# A nanobody against the helices and strands of RelE

The bacterial addiction module toxin RelE poses a problem of mixed chemistry. At this site, leucine and phenylalanine side chains lie near glutamates and exposed backbone, so a binder must cover nonpolar surface without stranding polar groups. The binder here is a 117-residue nanobody.

Target sequence: MQTIVELPEYIQRASRLLSEPEKKGIINYLASHPQSGAIMQGTGGIRKFRWASGNKGKSGGVRVIYYYYNKLIPLFLLTVFGKNEKDNLSKSERNELAKFANLLSKNYGEPDV

Starting nanobody: QVQLQESGGGLVQPGGSLRLSCAASGFISSIILMRWYRQAPGEEREFVAFIVVSSDFTNYADSVKGRFTISRDNGKNTLYLQMNSLKPEDTAVYFCVAMLSRFRDSWGQGTQVTVSS

Predicted starting complex, target first:
Amino acid sequence: MQTIVELPEYIQRASRLLSEPEKKGIINYLASHPQSGAIMQGTGGIRKFRWASGNKGKSGGVRVIYYYYNKLIPLFLLTVFGKNEKDNLSKSERNELAKFANLLSKNYGEPDV
Amino acid sequence: QVQLQESGGGLVQPGGSLRLSCAASGFISSIILMRWYRQAPGEEREFVAFIVVSSDFTNYADSVKGRFTISRDNGKNTLYLQMNSLKPEDTAVYFCVAMLSRFRDSWGQGTQVTVSS
């Protein structure tokens, strides 16, 4: 039901970090559970959640960064990174994401909580 | 890198119409969202409209909703702004802006729109 749009950075990183079944699993899960990720403070609704990468080992996985506002606009898959690659977005990256989120949500009612 | 060139500005009477164009060149595959902003003399830049490249999802500022239409030509990498029912308060320099991967902006040089009797 929720429309999902993959942005270029997500596509590029996901192709290196995830198999095709894993990419489909992320999309299917978020389409059903768009609010499952934790909101990143100061971003205006950018969310992060962890996706376990395969069943091969106990370590590994990715952190998916996405934007969900409500059902009236698409859920945007913004980027993805490995657990050992990056802990969090920089302040500059967070500020740019907040501008992006504000542009997307303008004039589309109240956010889903 | 992405280069943006606006055109189509000019002088028009209140109630008239103009169509702005923005040609994108260079590393255009990195563009995720395109926008129009405007700036009147002595004012801050004001959001006008955007379109998401991959989905054609659009949004507008309240002040232009119903009068302006943002669109693009996929084959020509051109962004348009159809401006109808123009008012004196629409007088401004209009900028085409591309948001690139990593959420950085690339700005055009702007085109002047003047609405005056």

Nothing here is measured in a laboratory: every structure is computed, and every effect is judged from the predicted interface. Numbering is sequential along each chain and follows no antibody scheme. Each candidate is built from, and compared with, the template, meaning the best design so far. All edits are in the nanobody.

## CDR2 and the neighbouring CDR1

The first candidate is S55->A, at a CDR2 serine that grazes target V5. Toward the target, it is predicted to be neither stronger nor weaker than the template, which stays. Alanine grazes V5 too, suggesting that the hydroxyl contributes little.

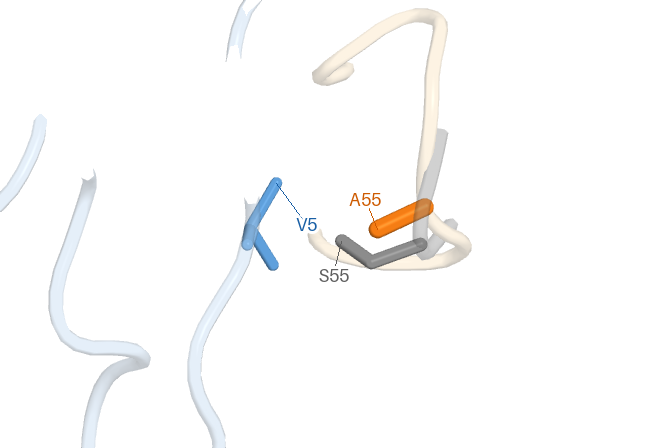
S55->A beside target V5, with the old side chain gray, the new one orange and target residues blue. Each close-up shows one of several predicted models, with close polar atoms joined by dashes; the description keeps to bonds found in a majority of the models.

L33->E + S55->L changes that serine and a CDR1 leucine resting on target F100. This variant seems, in prediction, to bind less strongly than the template. It has no reliable pose, so either the charge near F100 or the bulk near V5 could be responsible.

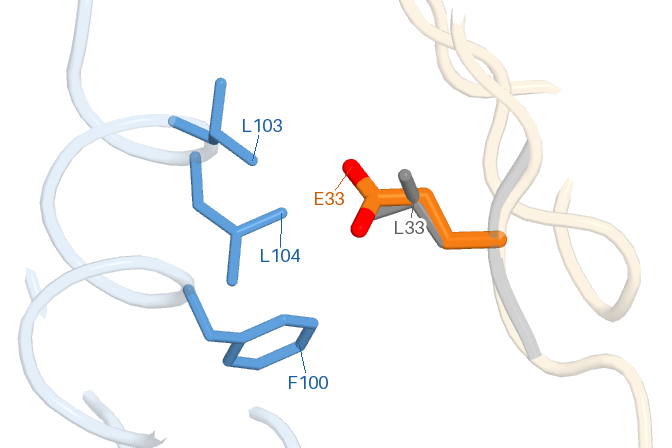
L33->E laid onto the template's pose, with target F100, L103 and L104.

S54->T + F57->Q alters two CDR2 residues: S54 brushes target V5, while F57 lies against target I73, P74 and Y108. Predicted binding is weakened relative to the template. The complex is uncertain, plausibly because a polar amide replaces a ring in a nonpolar patch, though the threonine may contribute.

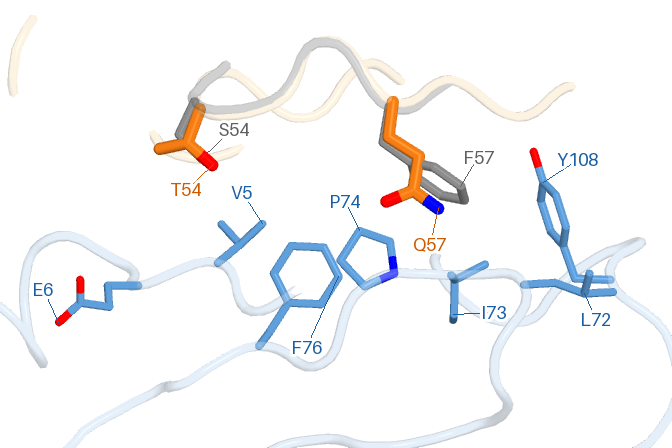
S54->T + F57->Q laid onto the template's pose, with target V5, I73, P74 and Y108.

F50->M replaces a CDR2 ring that contacts target L103 and L104. Its computed binding is stronger than that of the template, and it becomes the new template. Methionine touches those leucines only lightly, but binder F57 gains target F76, and binder S54 reaches target P8 and hydrogen-bonds to the E6 backbone. Binder F103 loses target L78. A flexible side chain may let the surrounding surface settle more closely.

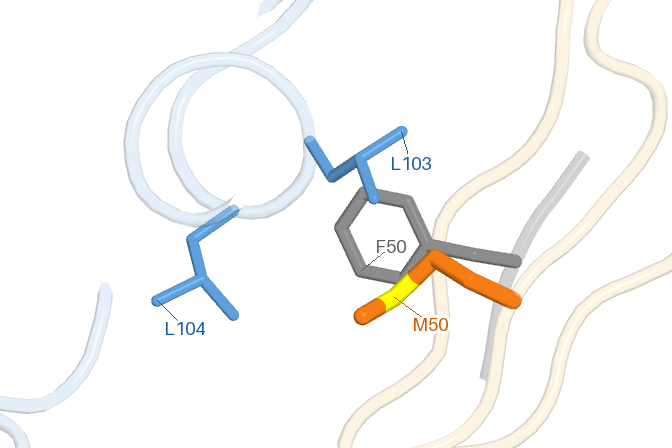
F50->M with target L103 and L104.

## CDR3 and the surrounding loops

L33->D + S101->I changes the leucine on target F100 and a CDR3 serine that skims target E9. It is predicted to be by far the stronger binder, and both edits are carried forward. D33 only grazes F100, while I101 settles on target P8, which binder S54 releases. Binder N59 gains a hydrogen bond to the target L104 backbone. Isoleucine against the nonpolar proline ring is an attractive explanation, but neither edit is tested alone.

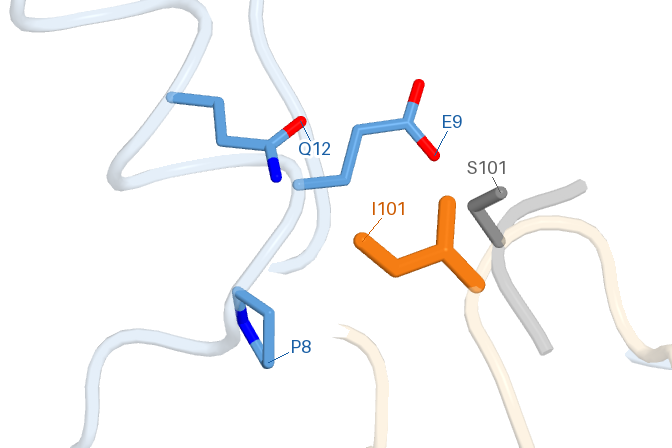
S101->I with target P8, E9 and Q12.

In M50->Y + I101->Y + F103->L, the original methionine contacts target L103 and L104, the isoleucine target P8, and the CDR3 phenylalanine target E96 and L97. The variant is expected to bind much less strongly than the template. No dependable pose emerges. The tyrosines may crowd their sites, or leucine may cover too little surface.

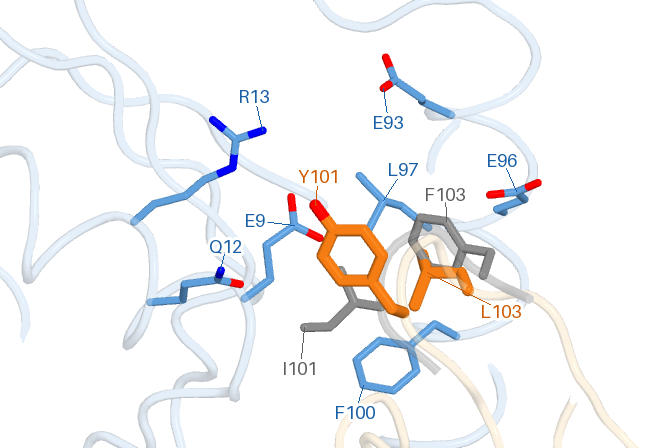
I101->Y + F103->L with target E9, E96, L97 and F100.

I31->M + F57->R + F103->R replaces a CDR1 residue just touching target P8, the ring now contacting target I73, P74, F76, L104 and Y108, and the ring on target E96 and L97. Modelled binding falls far below the template's. The pose is unresolved; charged side chains probably substitute poorly for rings on nonpolar surface, even with a glutamate nearby.

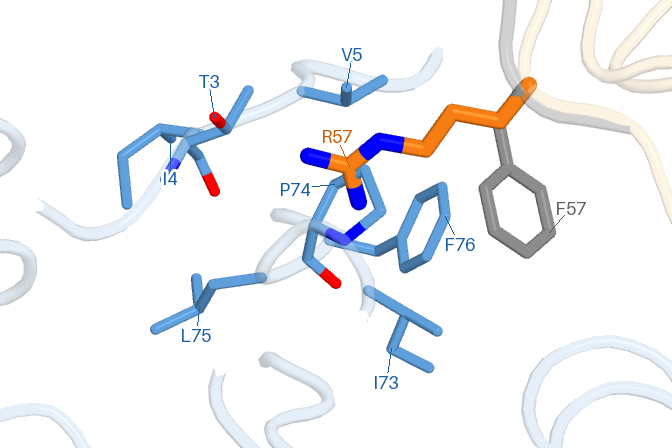
F57->R laid onto the template's pose, with target I73, P74 and F76.

In I28->T + S55->A + R102->Q, CDR1 I28 has no lasting target contact, S55 now rests on target V5, and CDR3 R102 brushes target E9 and E93. Predicted binding is stronger than the template's, and all three edits are kept. T28 remains uninvolved, A55 stays on V5, and Q102 makes a backbone hydrogen bond with E9, while binder S54 loses its bond to target E6. The new bond may help, although its share is not isolated. Nearby acids evidently need not demand an arginine.

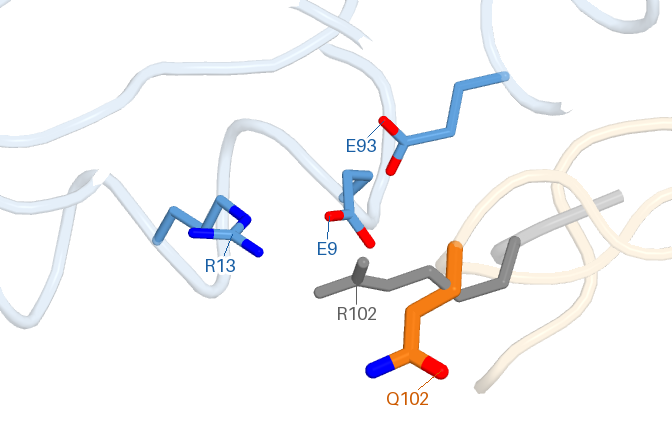
R102->Q with target E9, R13 and E93.

## The helices around target P8 and F100

R35->I + D105->Y replaces a CDR1 arginine lying on target L103 and a CDR3 aspartate close to the like-charged target E96. This candidate is computed to be much the weaker binder. I35 still contacts L103, Y105 lies against E96, and binder S54 regains its bond to target E6, but binder I101 leaves target P8. Any electrostatic relief appears outweighed, perhaps by a shift in CDR3 or the loss of arginine.

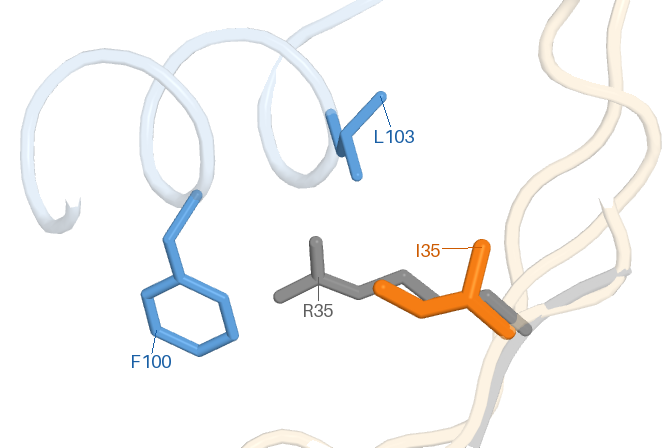
R35->I with target F100 and L103.

I32->L + Q102->K + F103->R alters the CDR1 isoleucine bridging target L7, P8 and F100, the glutamine bonded to target E9, and the ring now touching target E9, T79, E93 and L97. It seems, by prediction, to bind far less strongly than the template. The model finds no convincing arrangement. Added positive charge may be unable to repay lost shape complementarity.

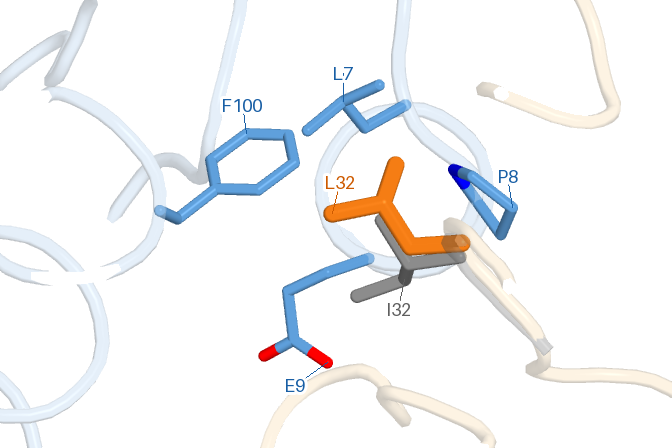
I32->L laid onto the template's pose, with target L7, P8 and F100.

I32->M + M99->A changes the same isoleucine and a CDR3 methionine on target F100. Predicted binding is weakened relative to the template. M32 keeps target L7 and P8 but trades F100 for E9, and A99 makes no steady contact. Binder V52 also leaves F100 and binder F103 leaves E9, although S54 bonds to target E6 again. Uncovering the F100 ring is the likely cost.

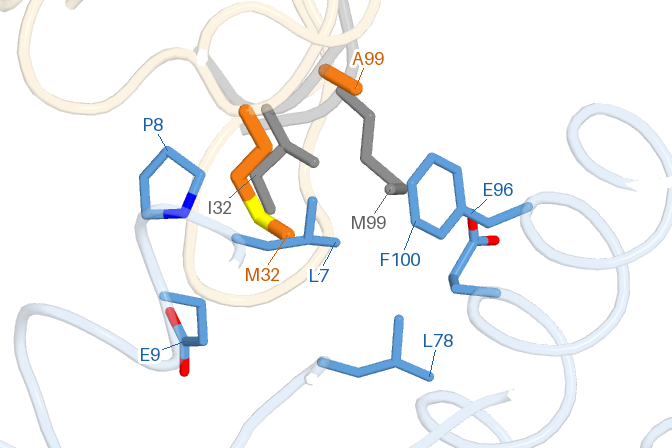
I32->M + M99->A with target L7, P8, E9 and F100.

## The target's terminal loop and strand faces

In T58->M + N59->I + D105->R, CDR2 T58 grazes target Y108, and D105 sits near target E96. The CDR2 asparagine contacts Y108 and hydrogen-bonds to the backbone of target L103, L104 and K106. Computed binding is weaker than the template's. M58 makes a backbone hydrogen bond with Y108, and R105 forms a salt bridge with E96 while approaching the like-charged target K99. I59 touches target L104, N107 and Y108 but lacks the amide's bonds, probably an important loss. Binder D33, F47 and M50 also lose contact with target F100, K106 and L104, respectively.

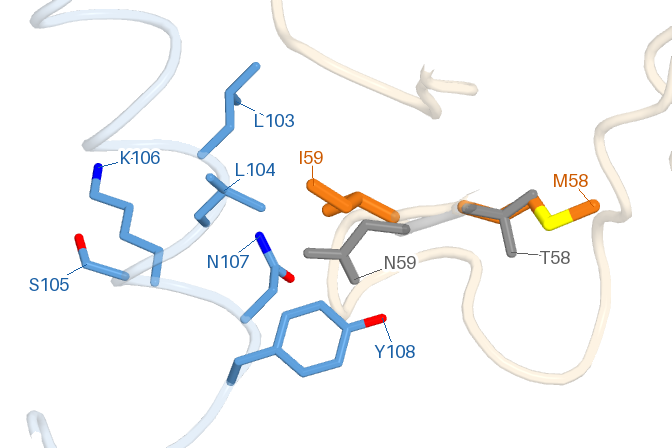
T58->M + N59->I with target L103, L104, K106 and Y108.

S54->P replaces a serine in light contact with target V5, E6 and L7. It is predicted to be neither stronger nor weaker than the template, and is not kept. Proline rests on target L7 and P8, while framework Y60 loses its backbone hydrogen bond with target N107. The gain and loss may cancel.

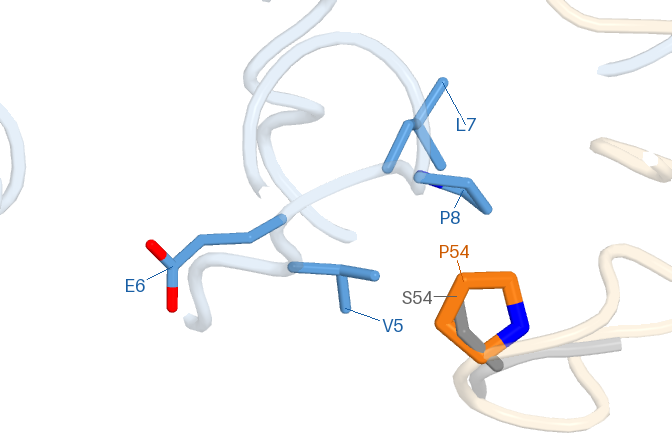
S54->P with target V5, E6, L7 and P8.

F57->V shrinks the side chain spanning target I73, P74, F76, L104 and Y108. The variant is expected to bind far less strongly than the template. No trustworthy pose remains, and this single edit suggests that hydrophobicity is insufficient: the patch seems to need the ring's reach and breadth.

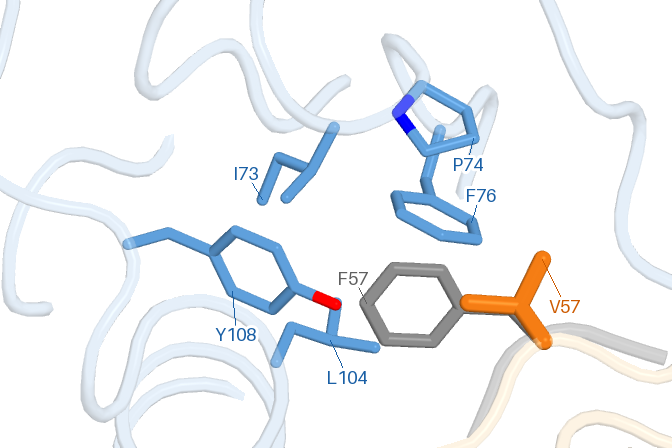
F57->V laid onto the template's pose, with target I73, P74, F76, L104 and Y108.

V52->D + F57->S + N59->Y changes that ring, a CDR2 valine on target F76 and F100, and the asparagine bonded to the target backbone. Modelled binding is greatly weakened relative to the template. The placement is uncertain, and each edit offers a possible cause: a buried charge, an emptied patch or lost hydrogen bonds.

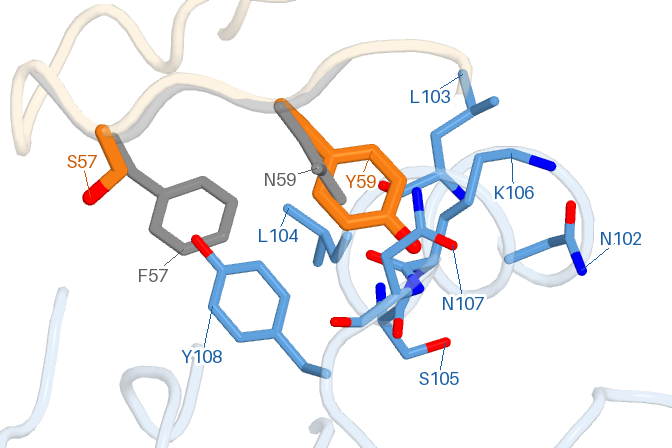
F57->S + N59->Y laid onto the template's pose, with target L104, K106 and Y108.

## Contacts along target F100 and L103

D33->R + A55->D + I101->E alters residues resting, respectively, on target F100, on V5, and on P8 and E9. Predicted binding is far weaker than the template's. With no credible pose, the cause stays open, but glutamate could repel E9 while giving up nonpolar contact with P8.

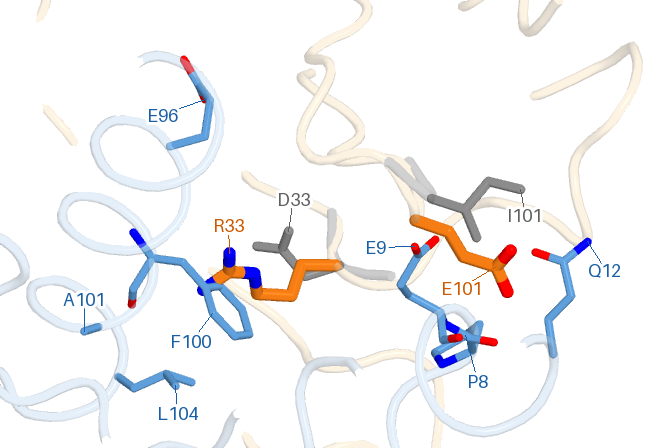
D33->R + I101->E laid onto the template's pose, with target P8, E9 and F100.

R35->K exchanges the arginine on target L103 for another cation. The candidate is computed to be much the weaker binder, and no well-defined complex forms in the model. Charge alone therefore seems insufficient. The flat guanidinium may pack better or support the nanobody's own loops, but the contacts do not settle this.

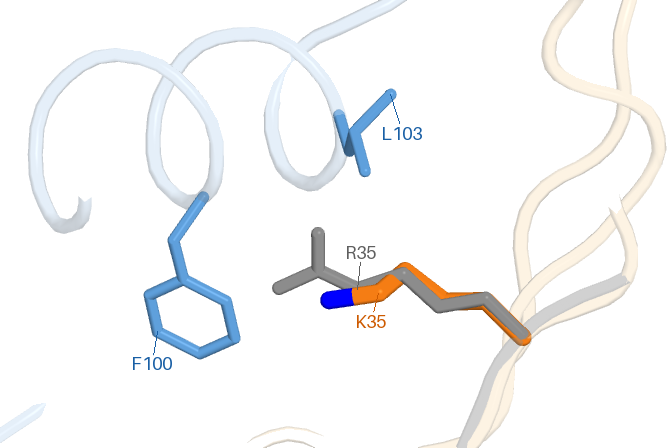
R35->K laid onto the template's pose, with target F100 and L103.

R35->I + N59->Y + F103->Y changes that arginine, the asparagine bonded to the target backbone, and the ring against target E9, T79, E93 and L97. It seems, in prediction, to bind much less strongly than the template. Its pose is unreliable. The result fits the earlier losses involving binder R35 and N59, so the hydroxyl added at binder position 103 cannot be judged separately.

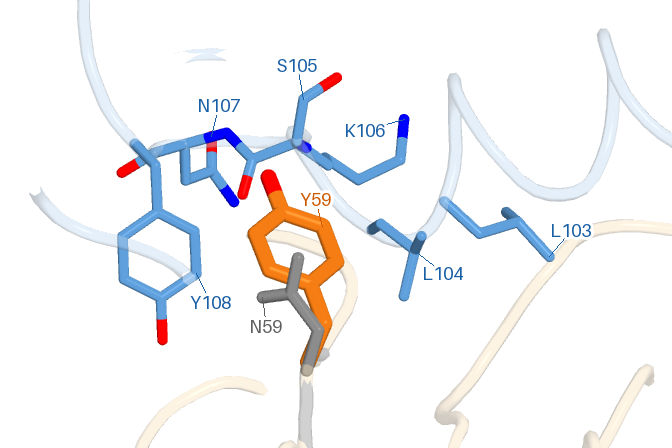
N59->Y laid onto the template's pose, with target L103, L104, K106 and Y108.

## What the site asks of a binder

The best design carries I28->T + L33->D + F50->M + S55->A + S101->I + R102->Q. It has a confidently modelled interface and is predicted to bind far better than the starting nanobody.

Final nanobody: QVQLQESGGGLVQPGGSLRLSCAASGFTSSIIDMRWYRQAPGEEREFVAMIVVSADFTNYADSVKGRFTISRDNGKNTLYLQMNSLKPEDTAVYFCVAMLIQFRDSWGQGTQVTVSS

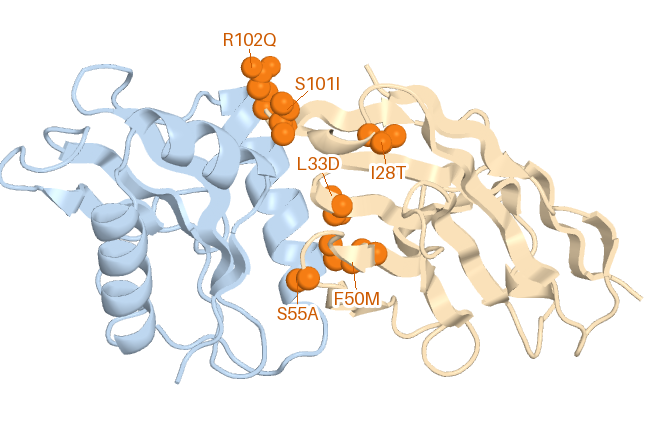
The final complex, with the target pale blue, the binder pale orange and side chains that differ from the start as orange spheres.

The predictions favor a broad ring at binder position 57 over the target's I73, P74, F76 and Y108 patch, arginine at 35 against target L103, and flexible methionine at 50 beside target L103 and L104. Single edits support these choices.

On evidence from combined edits, they also favor keeping target F100 covered by binder I32, V52 and M99, with aspartate accepted at 33. Binder N59 supplies an amide for the target backbone, and in CDR3, I101 covers target P8, Q102 bonds with E9, and F103 lies on L97. Binder position 54 tolerates serine or proline, and 55 serine or alanine.

The predictions argue against shrinking F57, treating lysine as equivalent to R35, or trading the fitted nonpolar contacts and the N59 amide for charge pairing with the target's glutamates.